# Designing an antibody Fv against a LYR domain protein

The target is the Complex 1 LYR protein domain-containing protein from Mollusca.

Target sequence: MNHQYSKALSLYRALIRKGHTLRLTDKDFYLKRVRKEFEKNRNLADEAQIQKCIEKGEELMKRDNIM

Starting heavy (HC) and light (LC) chains, each numbered sequentially: VH: QVQLPESGPRLVKPSETLSLTCSVSGESISSSSYYWTWIRQHPGKGLEWIGNIHYSGSTNYSPSLKTRLTISIDTSKNQFYLRLNSATAADTAVYYCARAQSFFFGSFSFSIGLDVWGQGTTVTVSS VL: DIVMTQSPLSLPVTPGEPASISCRSSQSDPELRDGVTVDWYLQKPGQSPQLLIYLIDIPYSGVPDRFSGSGSGTYFTLKISRVEAEDVGVYYCMQSFPGLPTFGQGTKVEIK

In silico complex, binder last:
């Protein structure tokens, strides 16, 4: 459980850092959306659901790097 | 522009309650996005985190102050408060209120970055 | 409680020189290392503290690019690539995960 929260924080940091590479007009919208998406998951308690959310975020990071 | 002025009595007698108000302007205190935080700084010393509150009423307290500490919020006045019971000279400090962004994931939450600070108010505990 | 230990506690500098401040966390659980969060703050003389770097290495809005953060595990660093006169003051690290937030003791940066 604590390991998954550490991974979620690492992912959150990576997503926030990616937002700092965006143009200013997109940056505020993007950062608010990232925070809101994580807030939507505040009621997850199932480790499988938590892991699935982490995996989807990691896939998004890989796709943007390919592009 | 968000501002967080602190207010309250500058002199508190030993054994009395130290009570401070942080008045939030420029945004609503009723936001799931933030923790509202108290920090203090003793004369000539470093920063000490005291505690915080989310607008939902959820609080976190420094273990060293927990037994004497109450942080509360009044969303209708856009204010949050510090009460520290049984004051001693060791509570003499500059008190700051500050805003932090919240992070929630599963049952886990914490504050990220104290990005807006008040100007600070000096409280002296002396007879 | 997590203890954050800063080094050095006093740092005299000449303008134009680089500066480096370290912060070590007493947190020792290897399963939590990836999620450790550290912020850096500057308190200029007579002012309230201000956020410089959050989440280890992300600069806050408006912070000059001469400031950078780094680190992992239990060891974290703030670097100033070229110190300017307005950078004098006391620098604090703060750990906000795991556990409740705690500040380091501060590092006083001053012009010699």
């Amino acid at each position: 459980m604590n390991h998954q929260y550490s991974k979620a924080l690492s992912l959150y940091r990576a997503l926030i850092r990616k937002g700092h590479t965006l143009r200013l007009t997109d940056k505020d919208f993007y950062l608010k959306r990232v925070r809101k998406e994580f807030e939507k998951n505040r009621n997850l308690a199932d480790e499988a659901q938590i892991q699935k959310c982490i995996e989807k975020g990691e896939e998004l990071m890989k796709r943007d790097n390919i592009m | 522009q968000v501002q967080l002025p602190e207010s309250g009595p500058r002199l508190v007698k030993p054994s009395e309650t130290l009570s401070l108000t942080c008045s939030v302007s420029g945004e609503s205190i009723s936001s799931s996005s933030y923790y509202w935080t108290w920090i203090r700084q003793h004369p000539g010393k470093g920063l000490e985190w005291i505690g915080n509150i989310h607008y939902s009423g959820s609080t976190n307290y420094s273990p060293s102050l927990k037994t004497r500490l109450t942080i509360s919020i009044d969303t209708s006045k856009n204010q949050f408060y510090l009460r520290l019971n049984s004051a001693t000279a060791a509570d003499t400090a500059v008190y700051y209120c500050a805003r932090a962004q919240s992070f929630f994931f599963g049952s886990f939450s914490f504050s990220i970055g104290l990005d807006v600070w008040g100007q600070g108010t000096t409280v002296t505990v002396s007879s | 409680d997590i203890v954050m230990t800063q080094s050095p506690l006093s740092l005299p500098v000449t303008p134009g020189e680089p500066a480096s401040i370290s912060c070590r966390s007493s947190q020792s659980d290897p399963e939590l290392r990836d999620g450790v969060t550290v912020d850096w703050y500057l308190q200029k003389p007579g002012q309230s503290p201000q956020l410089l770097i959050y989440l280890i290495d992300i600069p806050y809005s408006g912070v000059p690019d001469r400031f950078s953060g780094s680190g992992s595990g239990t060891y974290f660093t703030l670097k100033i690539s070229r110190v300017e006169a307005e950078d004098v003051g006391v620098y604090y690290c703060m750990q906000s995960f795991p556990g409740l937030p705690t500040f380091g003791q501060g590092t006083k940066v001053e012009i010699k």

Every structure here is computed, and every binding outcome is inferred from those structures rather than measured.

## CDR-H3 and its neighbours

Mutant 1 changes HC phenylalanine 104 to leucine, LC tyrosine 54 to isoleucine and LC leucine 55 to proline. The original residues rest on target Glu39 and Arg42, on Ile16, and on Tyr12 and Arg13, respectively. With these edits, the predicted association seems to deteriorate, and no reliable pose emerges. Removing two rings while constraining a backbone may disturb too much packing.

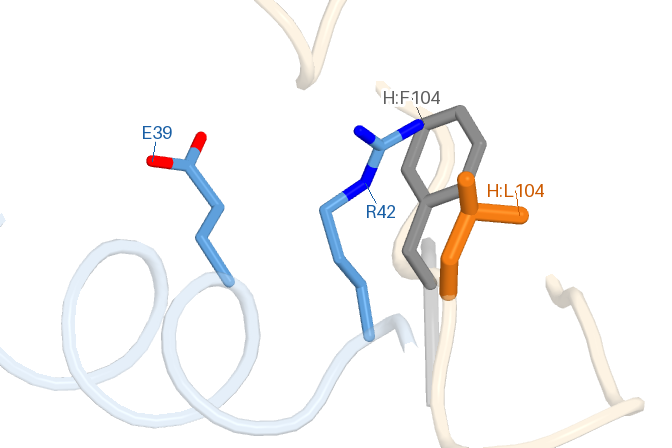
HC phenylalanine 104 to leucine beside target Glu39 and Arg42, with the old side chain gray, the new one orange and target residues blue. Each close-up shows one of several predicted models, with close polar atoms joined by dashes; a bond that most other predictions lack is treated as absent in the text.

Mutant 2 changes HC serine 32 to asparagine and HC glutamine 101 to glutamate, where the originals hydrogen-bond to target Glu39 and Arg35, respectively. Predicted binding stays about where it was, so the baseline stands. Asn32 bonds to target Glu39 and Arg42, while Glu101 forms a salt bridge with target Arg35 and bonds to Tyr12. These polar contacts may only repay the cost of displacing water.

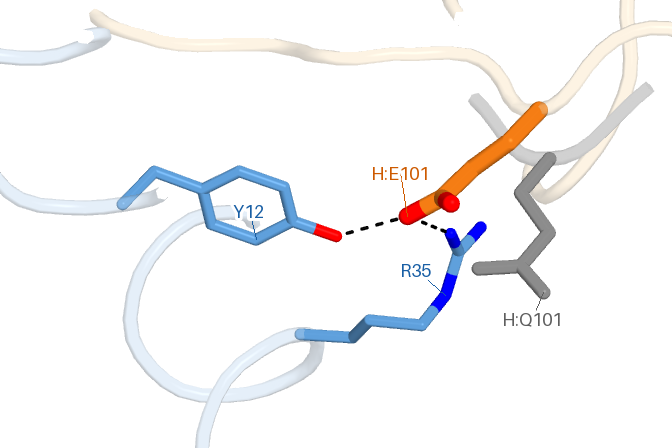
HC glutamine 101 to glutamate, with target Tyr12 and Arg35.

Mutant 3 changes HC histidine 54 to tyrosine, glutamine 101 to histidine and isoleucine 112 to asparagine. His54 has no lasting contact, Gln101 bonds to target Arg35, and Ile112 leans on target Tyr12. The result is a predicted gain in affinity, making this the baseline. His101 both bonds to and packs against target Arg35, Tyr54 grazes target Glu39, and Asn112 loses contact. HC Glu27 gains a salt bridge to target Lys32, and HC Ser33 engages Arg35. Better coverage of this basic patch may help, though no edit is isolated.

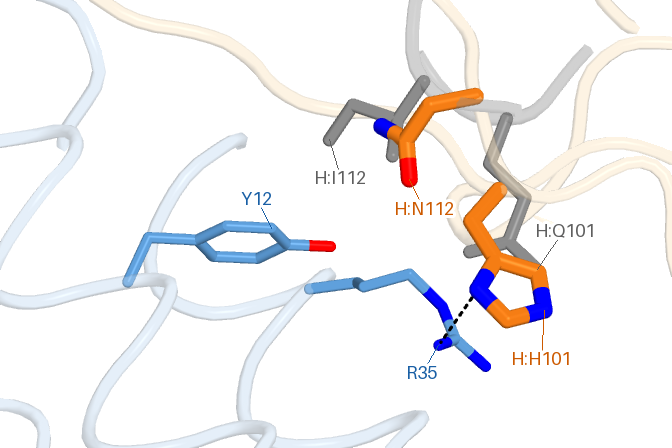
HC glutamine 101 to histidine and isoleucine 112 to asparagine, with target Tyr12 and Arg35.

Mutant 4 changes LC leucine 32, which grazes target Asn2, to isoleucine, and LC proline 98, which has no stable contact, to glutamine. The binder's modelled hold is stronger, and both edits join the baseline. Neither residue gains a contact, but LC Thr37 now meets target Leu9, so the effect may come indirectly through loop shape.

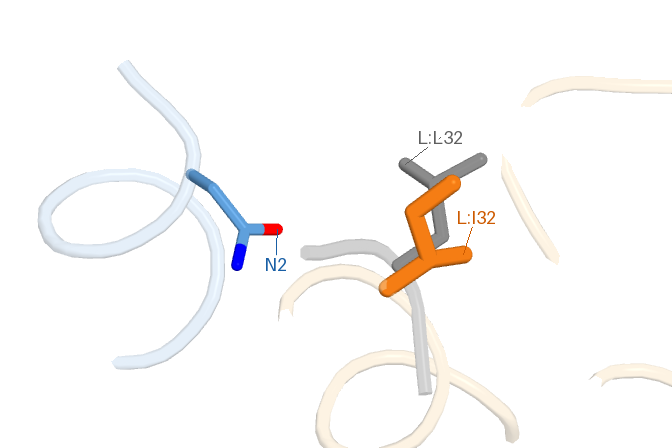
LC leucine 32 to isoleucine, with target Asn2.

## Around target Lys32 and Arg35

Mutant 5 changes HC histidine 101, lying against target Arg35, to arginine, and HC serine 102, whose backbone bonds to target Tyr12, to glycine. Relative to the baseline, the predicted interaction is much weaker. Arg101 puts positive charge beside target Arg35, Gly102 loses contact, and the bonds from HC Glu27 and Ser33 disappear. Repulsion and a looser loop are plausible causes.

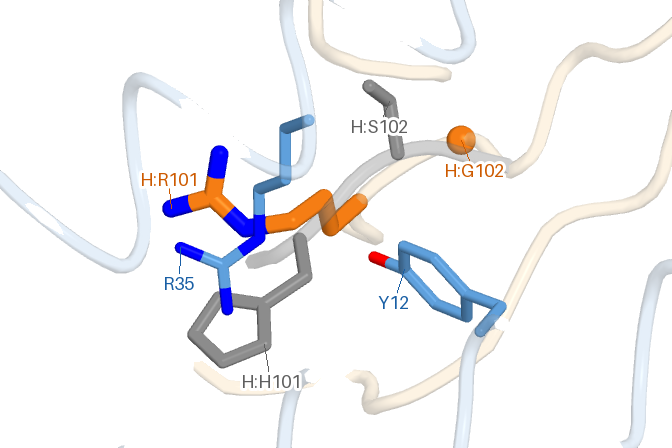
HC histidine 101 to arginine and serine 102 to glycine, with target Tyr12 and Arg35.

Mutant 6 changes HC glutamate 27 to aspartate and HC tyrosine 34 to isoleucine. Both originals engage target Lys32, through a salt bridge and packing, respectively. With these edits, the computed association seems to deteriorate. Neither replacement keeps its contact, probably for lack of reach, and HC Ser33 loses its hydrogen bonds.

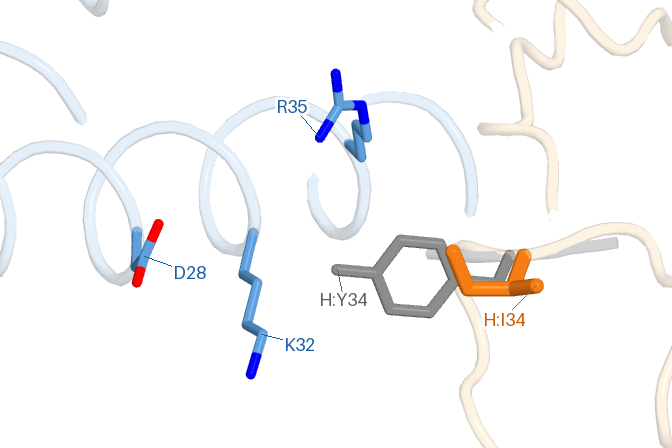
HC tyrosine 34 to isoleucine, with target Asp28, Lys32 and Arg35.

Mutant 7 changes HC serine 33 to asparagine and LC glutamine 98 to asparagine. Ser33 packs against and bonds to target Lys32 and Arg35, while Gln98 has no lasting partner. Predicted binding gets better, and this becomes the baseline. Asn33 keeps only the packing on target Arg35, and the backbone of Asn98 bonds to target Tyr5. The pose shifts, giving up the Lys32 contacts as HC Tyr54 meets target Arg42 and HC Tyr55 bonds to target Glu39. That exchange may underlie the gain.

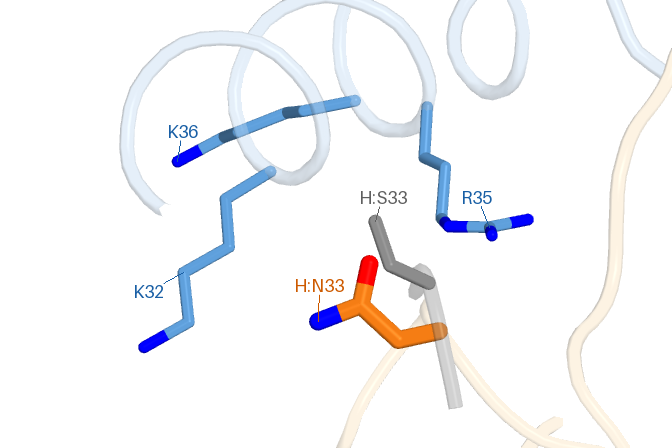
HC serine 33 to asparagine, with target Lys32, Arg35 and Lys36.

## Around target Tyr5 and Leu9

Mutant 8 changes HC glycine 106 to leucine and LC glycine 99 to proline. Gly106 skims target Asn41, Arg42, Leu44, Ile50 and Cys53, and Gly99 skims target Tyr5. The result is a large predicted loss in affinity, with no dependable pose. These loops may need glycine's small size or backbone freedom.

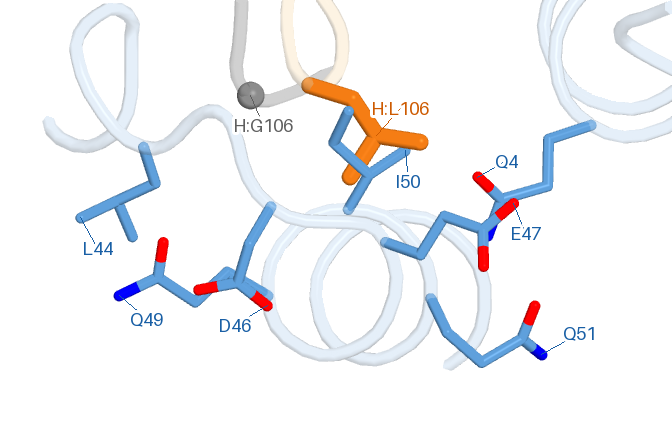
HC glycine 106 to leucine, laid onto the baseline pose, with target residues including Leu44, Asp46 and Ile50.

Mutant 9 changes LC threonine 37, which packs against target Leu9, to leucine, and LC asparagine 98, the backbone partner of target Tyr5, to glutamine. The modelled hold is much weaker. Leu37 still meets Leu9, but the Tyr5 bond vanishes. The pose shifts, regaining target Lys32 while HC Tyr54 and Tyr55 lose their contacts, which seems to undo the earlier exchange.

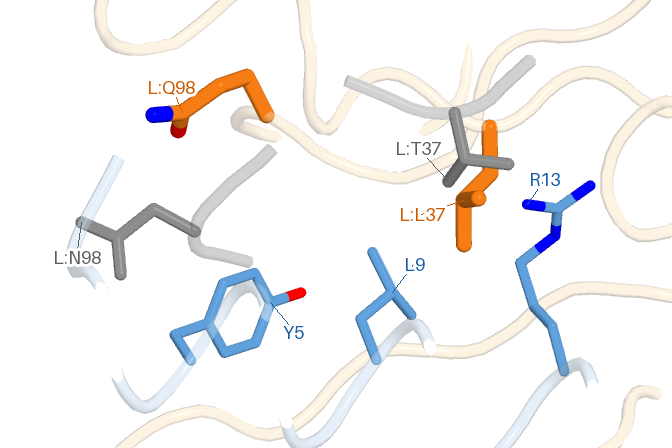
LC threonine 37 to leucine and asparagine 98 to glutamine, with target Tyr5, Leu9 and Arg13.

Mutant 10 changes LC valine 36, which brushes target Leu9, to lysine, and again LC asparagine 98, bonded to target Tyr5, to glutamine. Relative to the baseline, the predicted interaction is weaker. Neither new residue holds a contact, and HC Tyr54 and Tyr55 again disengage. The repetition suggests that Asn98 supports the baseline pose, although it is never edited alone.

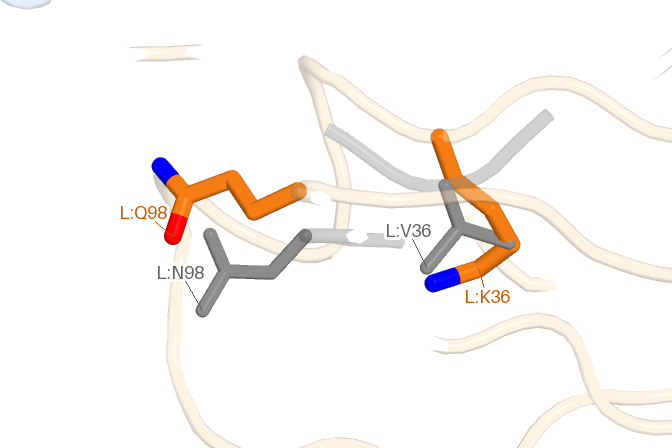
LC asparagine 98 to glutamine and valine 36 to lysine, with the old binder laid onto the new pose and no target residue close enough to draw.

Mutant 11 changes HC serine 102, whose backbone now bonds to target Arg35, to glutamine, and LC glycine 35, which skims target Tyr5, Ser6 and Leu9, to leucine. With these edits, the predicted association seems to deteriorate sharply. Leu35 packs against target Asn2, Tyr5 and Ser6, but Gln102 only grazes target Glu39, and HC Tyr54 and Tyr55 let go. Added bulk may displace the binder even while creating local contacts.

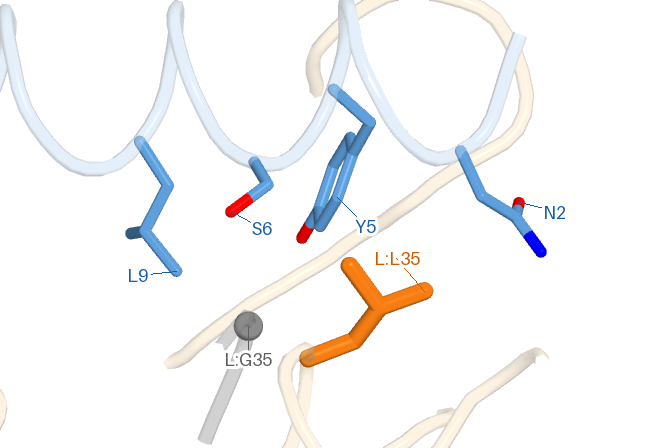
LC glycine 35 to leucine, with target Asn2, Tyr5, Ser6 and Leu9.

## From target Tyr12 to Arg42

Mutant 12 changes HC asparagine 112, now bonded to target Tyr12, to arginine, and LC leucine 55 to glutamate. Leu55 covers target Tyr12, Arg13 and Ile16, and its backbone bonds to Arg13. Predicted binding gets far worse, and no trustworthy pose remains. Two charges probably fit poorly against this partly hydrophobic surface.

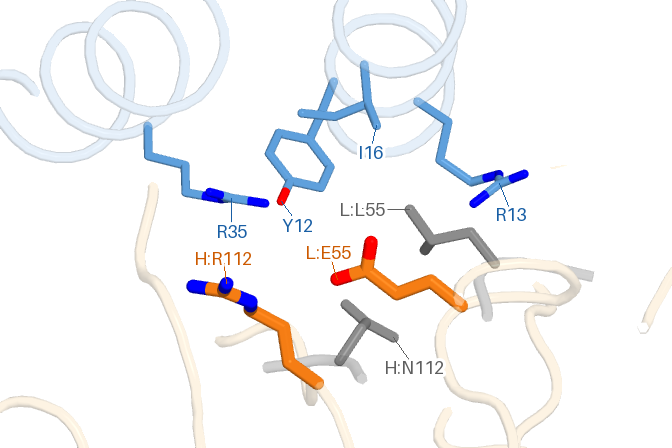
LC leucine 55 to glutamate and HC asparagine 112 to arginine, with target Tyr12, Arg13, Ile16 and Arg35.

Mutant 13 changes HC phenylalanine 104, resting on target Glu39 and Arg42, to aspartate, and LC glycine 35, close to target Tyr5, Ser6 and Leu9, to lysine. The result is a large predicted loss in affinity, without a reliable pose. Aspartate removes the ring and may repel Glu39, while lysine may crowd a tight space.

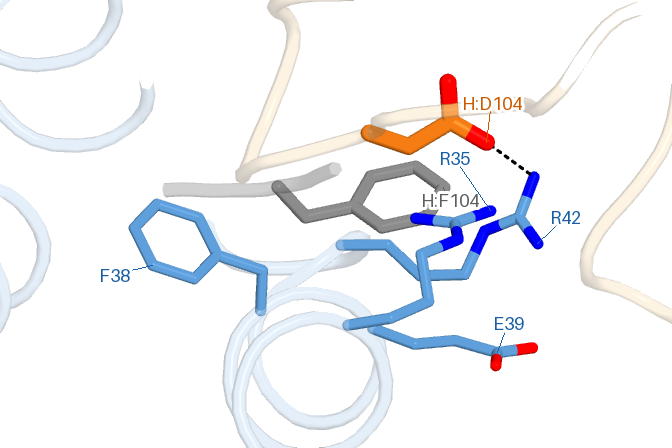
HC phenylalanine 104 to aspartate, with target Arg35, Phe38, Glu39 and Arg42.

Mutant 14 changes HC asparagine 33, lying against target Arg35, back to serine, and LC aspartate 34, which brushes target Ser6 and Leu9, to proline. The modelled hold is weaker. Pro34 keeps those light contacts and Ser33 recovers its bonds to target Lys32 and Arg35, but HC Tyr54, Tyr55 and Ser102 lose contacts. Serine may favor the earlier arrangement.

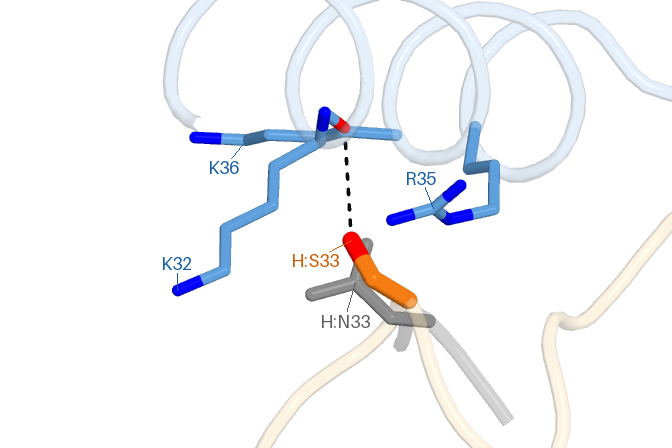
HC asparagine 33 to serine, with target Lys32, Arg35 and Lys36.

Mutant 15 changes HC phenylalanine 103 to arginine and LC leucine 55 to isoleucine. Phe103 nestles among target Tyr12, Leu15, Val34, Arg35 and Phe38, while Leu55 covers target Tyr12, Arg13 and Ile16. Relative to the baseline, the predicted interaction is much weaker, and the pose becomes uncertain. Burying a positive charge in a mostly hydrophobic pocket beside Arg35 is a likely cause, though isoleucine's branching may contribute.

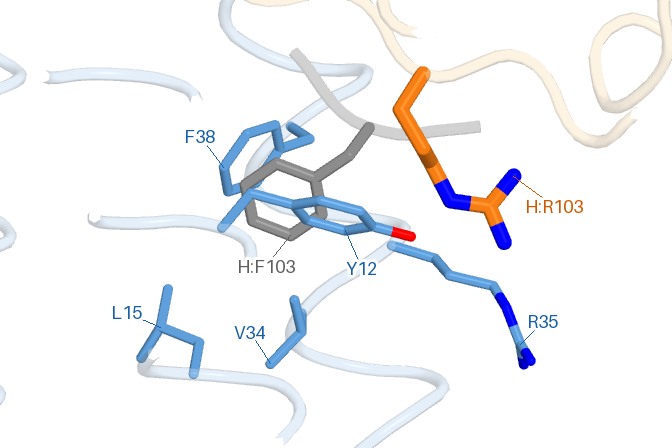
HC phenylalanine 103 to arginine, with target Tyr12, Leu15, Val34, Arg35 and Phe38.

Mutant 16 changes HC asparagine 33 to serine, HC leucine 114 to methionine and LC valine 36 to lysine. Asn33 touches target Arg35, Leu114 has no lasting contact, and Val36 brushes target Leu9. With these edits, the predicted association seems to deteriorate. Met114 and Lys36 find no partner. Ser33 again bonds to target Lys32 and Arg35 while HC Tyr55 and Ser102 lose their bonds, suggesting the same unfavorable trade.

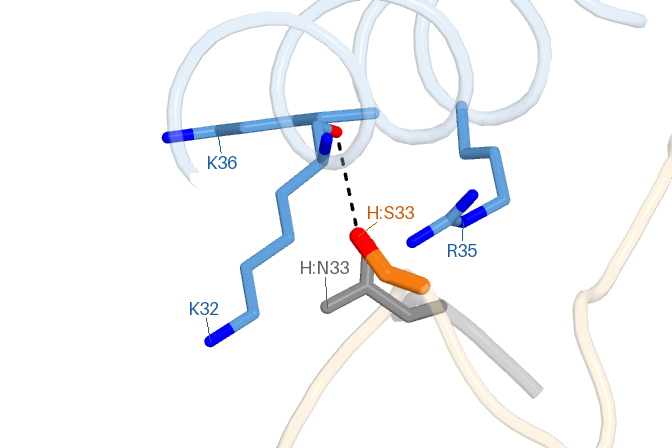
HC asparagine 33 to serine, with target Lys32, Arg35 and Lys36.

## The whole interface

The best design is mutant 7, predicted to bind far better than the start, with a confidently modelled interface. It carries HC Asn33, Tyr54, His101 and Asn112, and LC Ile32 and Asn98.

Final sequences: VH: QVQLPESGPRLVKPSETLSLTCSVSGESISSSNYYWTWIRQHPGKGLEWIGNIYYSGSTNYSPSLKTRLTISIDTSKNQFYLRLNSATAADTAVYYCARAHSFFFGSFSFSNGLDVWGQGTTVTVSS VL: DIVMTQSPLSLPVTPGEPASISCRSSQSDPEIRDGVTVDWYLQKPGQSPQLLIYLIDIPYSGVPDRFSGSGSGTYFTLKISRVEAEDVGVYYCMQSFNGLPTFGQGTKVEIK

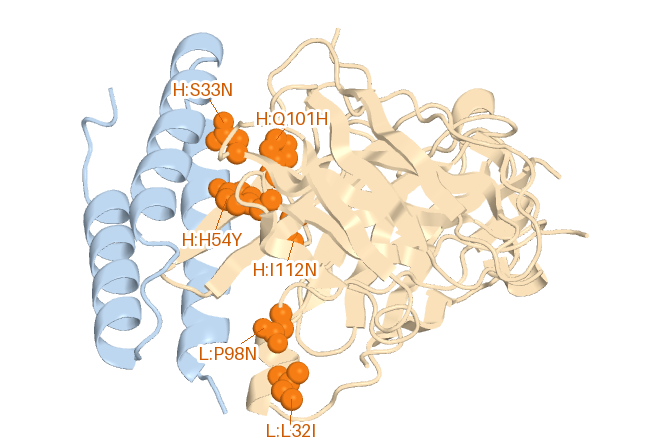
The final complex, with the target pale blue, the binder pale orange and side chains that differ from the start as orange spheres.

The predictions favor an aromatic core in CDR-H3. HC Phe103 and Phe105 cover the hydrophobic surface around target Tyr12 and Phe38, Phe108 and Phe110 cover target Tyr5, and Phe104 lies against target Glu39 and Arg42. On the light chain, they favor keeping Tyr54, Leu55 and Ile58 against target Ile16, and acidic Asp57 beside target Arg13 and Arg17.

At the rim, they favor asparagine at HC 33 and LC 98, in a pose where HC Tyr54 and Tyr55 reach target Arg42 and Glu39, even at the expense of Lys32. Histidine suits HC 101 beside target Arg35, and glutamate appears tolerated.

Since the edits come in combinations, the cautions are inferences. The predictions argue against positive charge near target Arg35, charges in the hydrophobic contacts, replacing HC Ser102, and adding bulk or rigidity at HC Gly106, LC Gly35 or LC Gly99.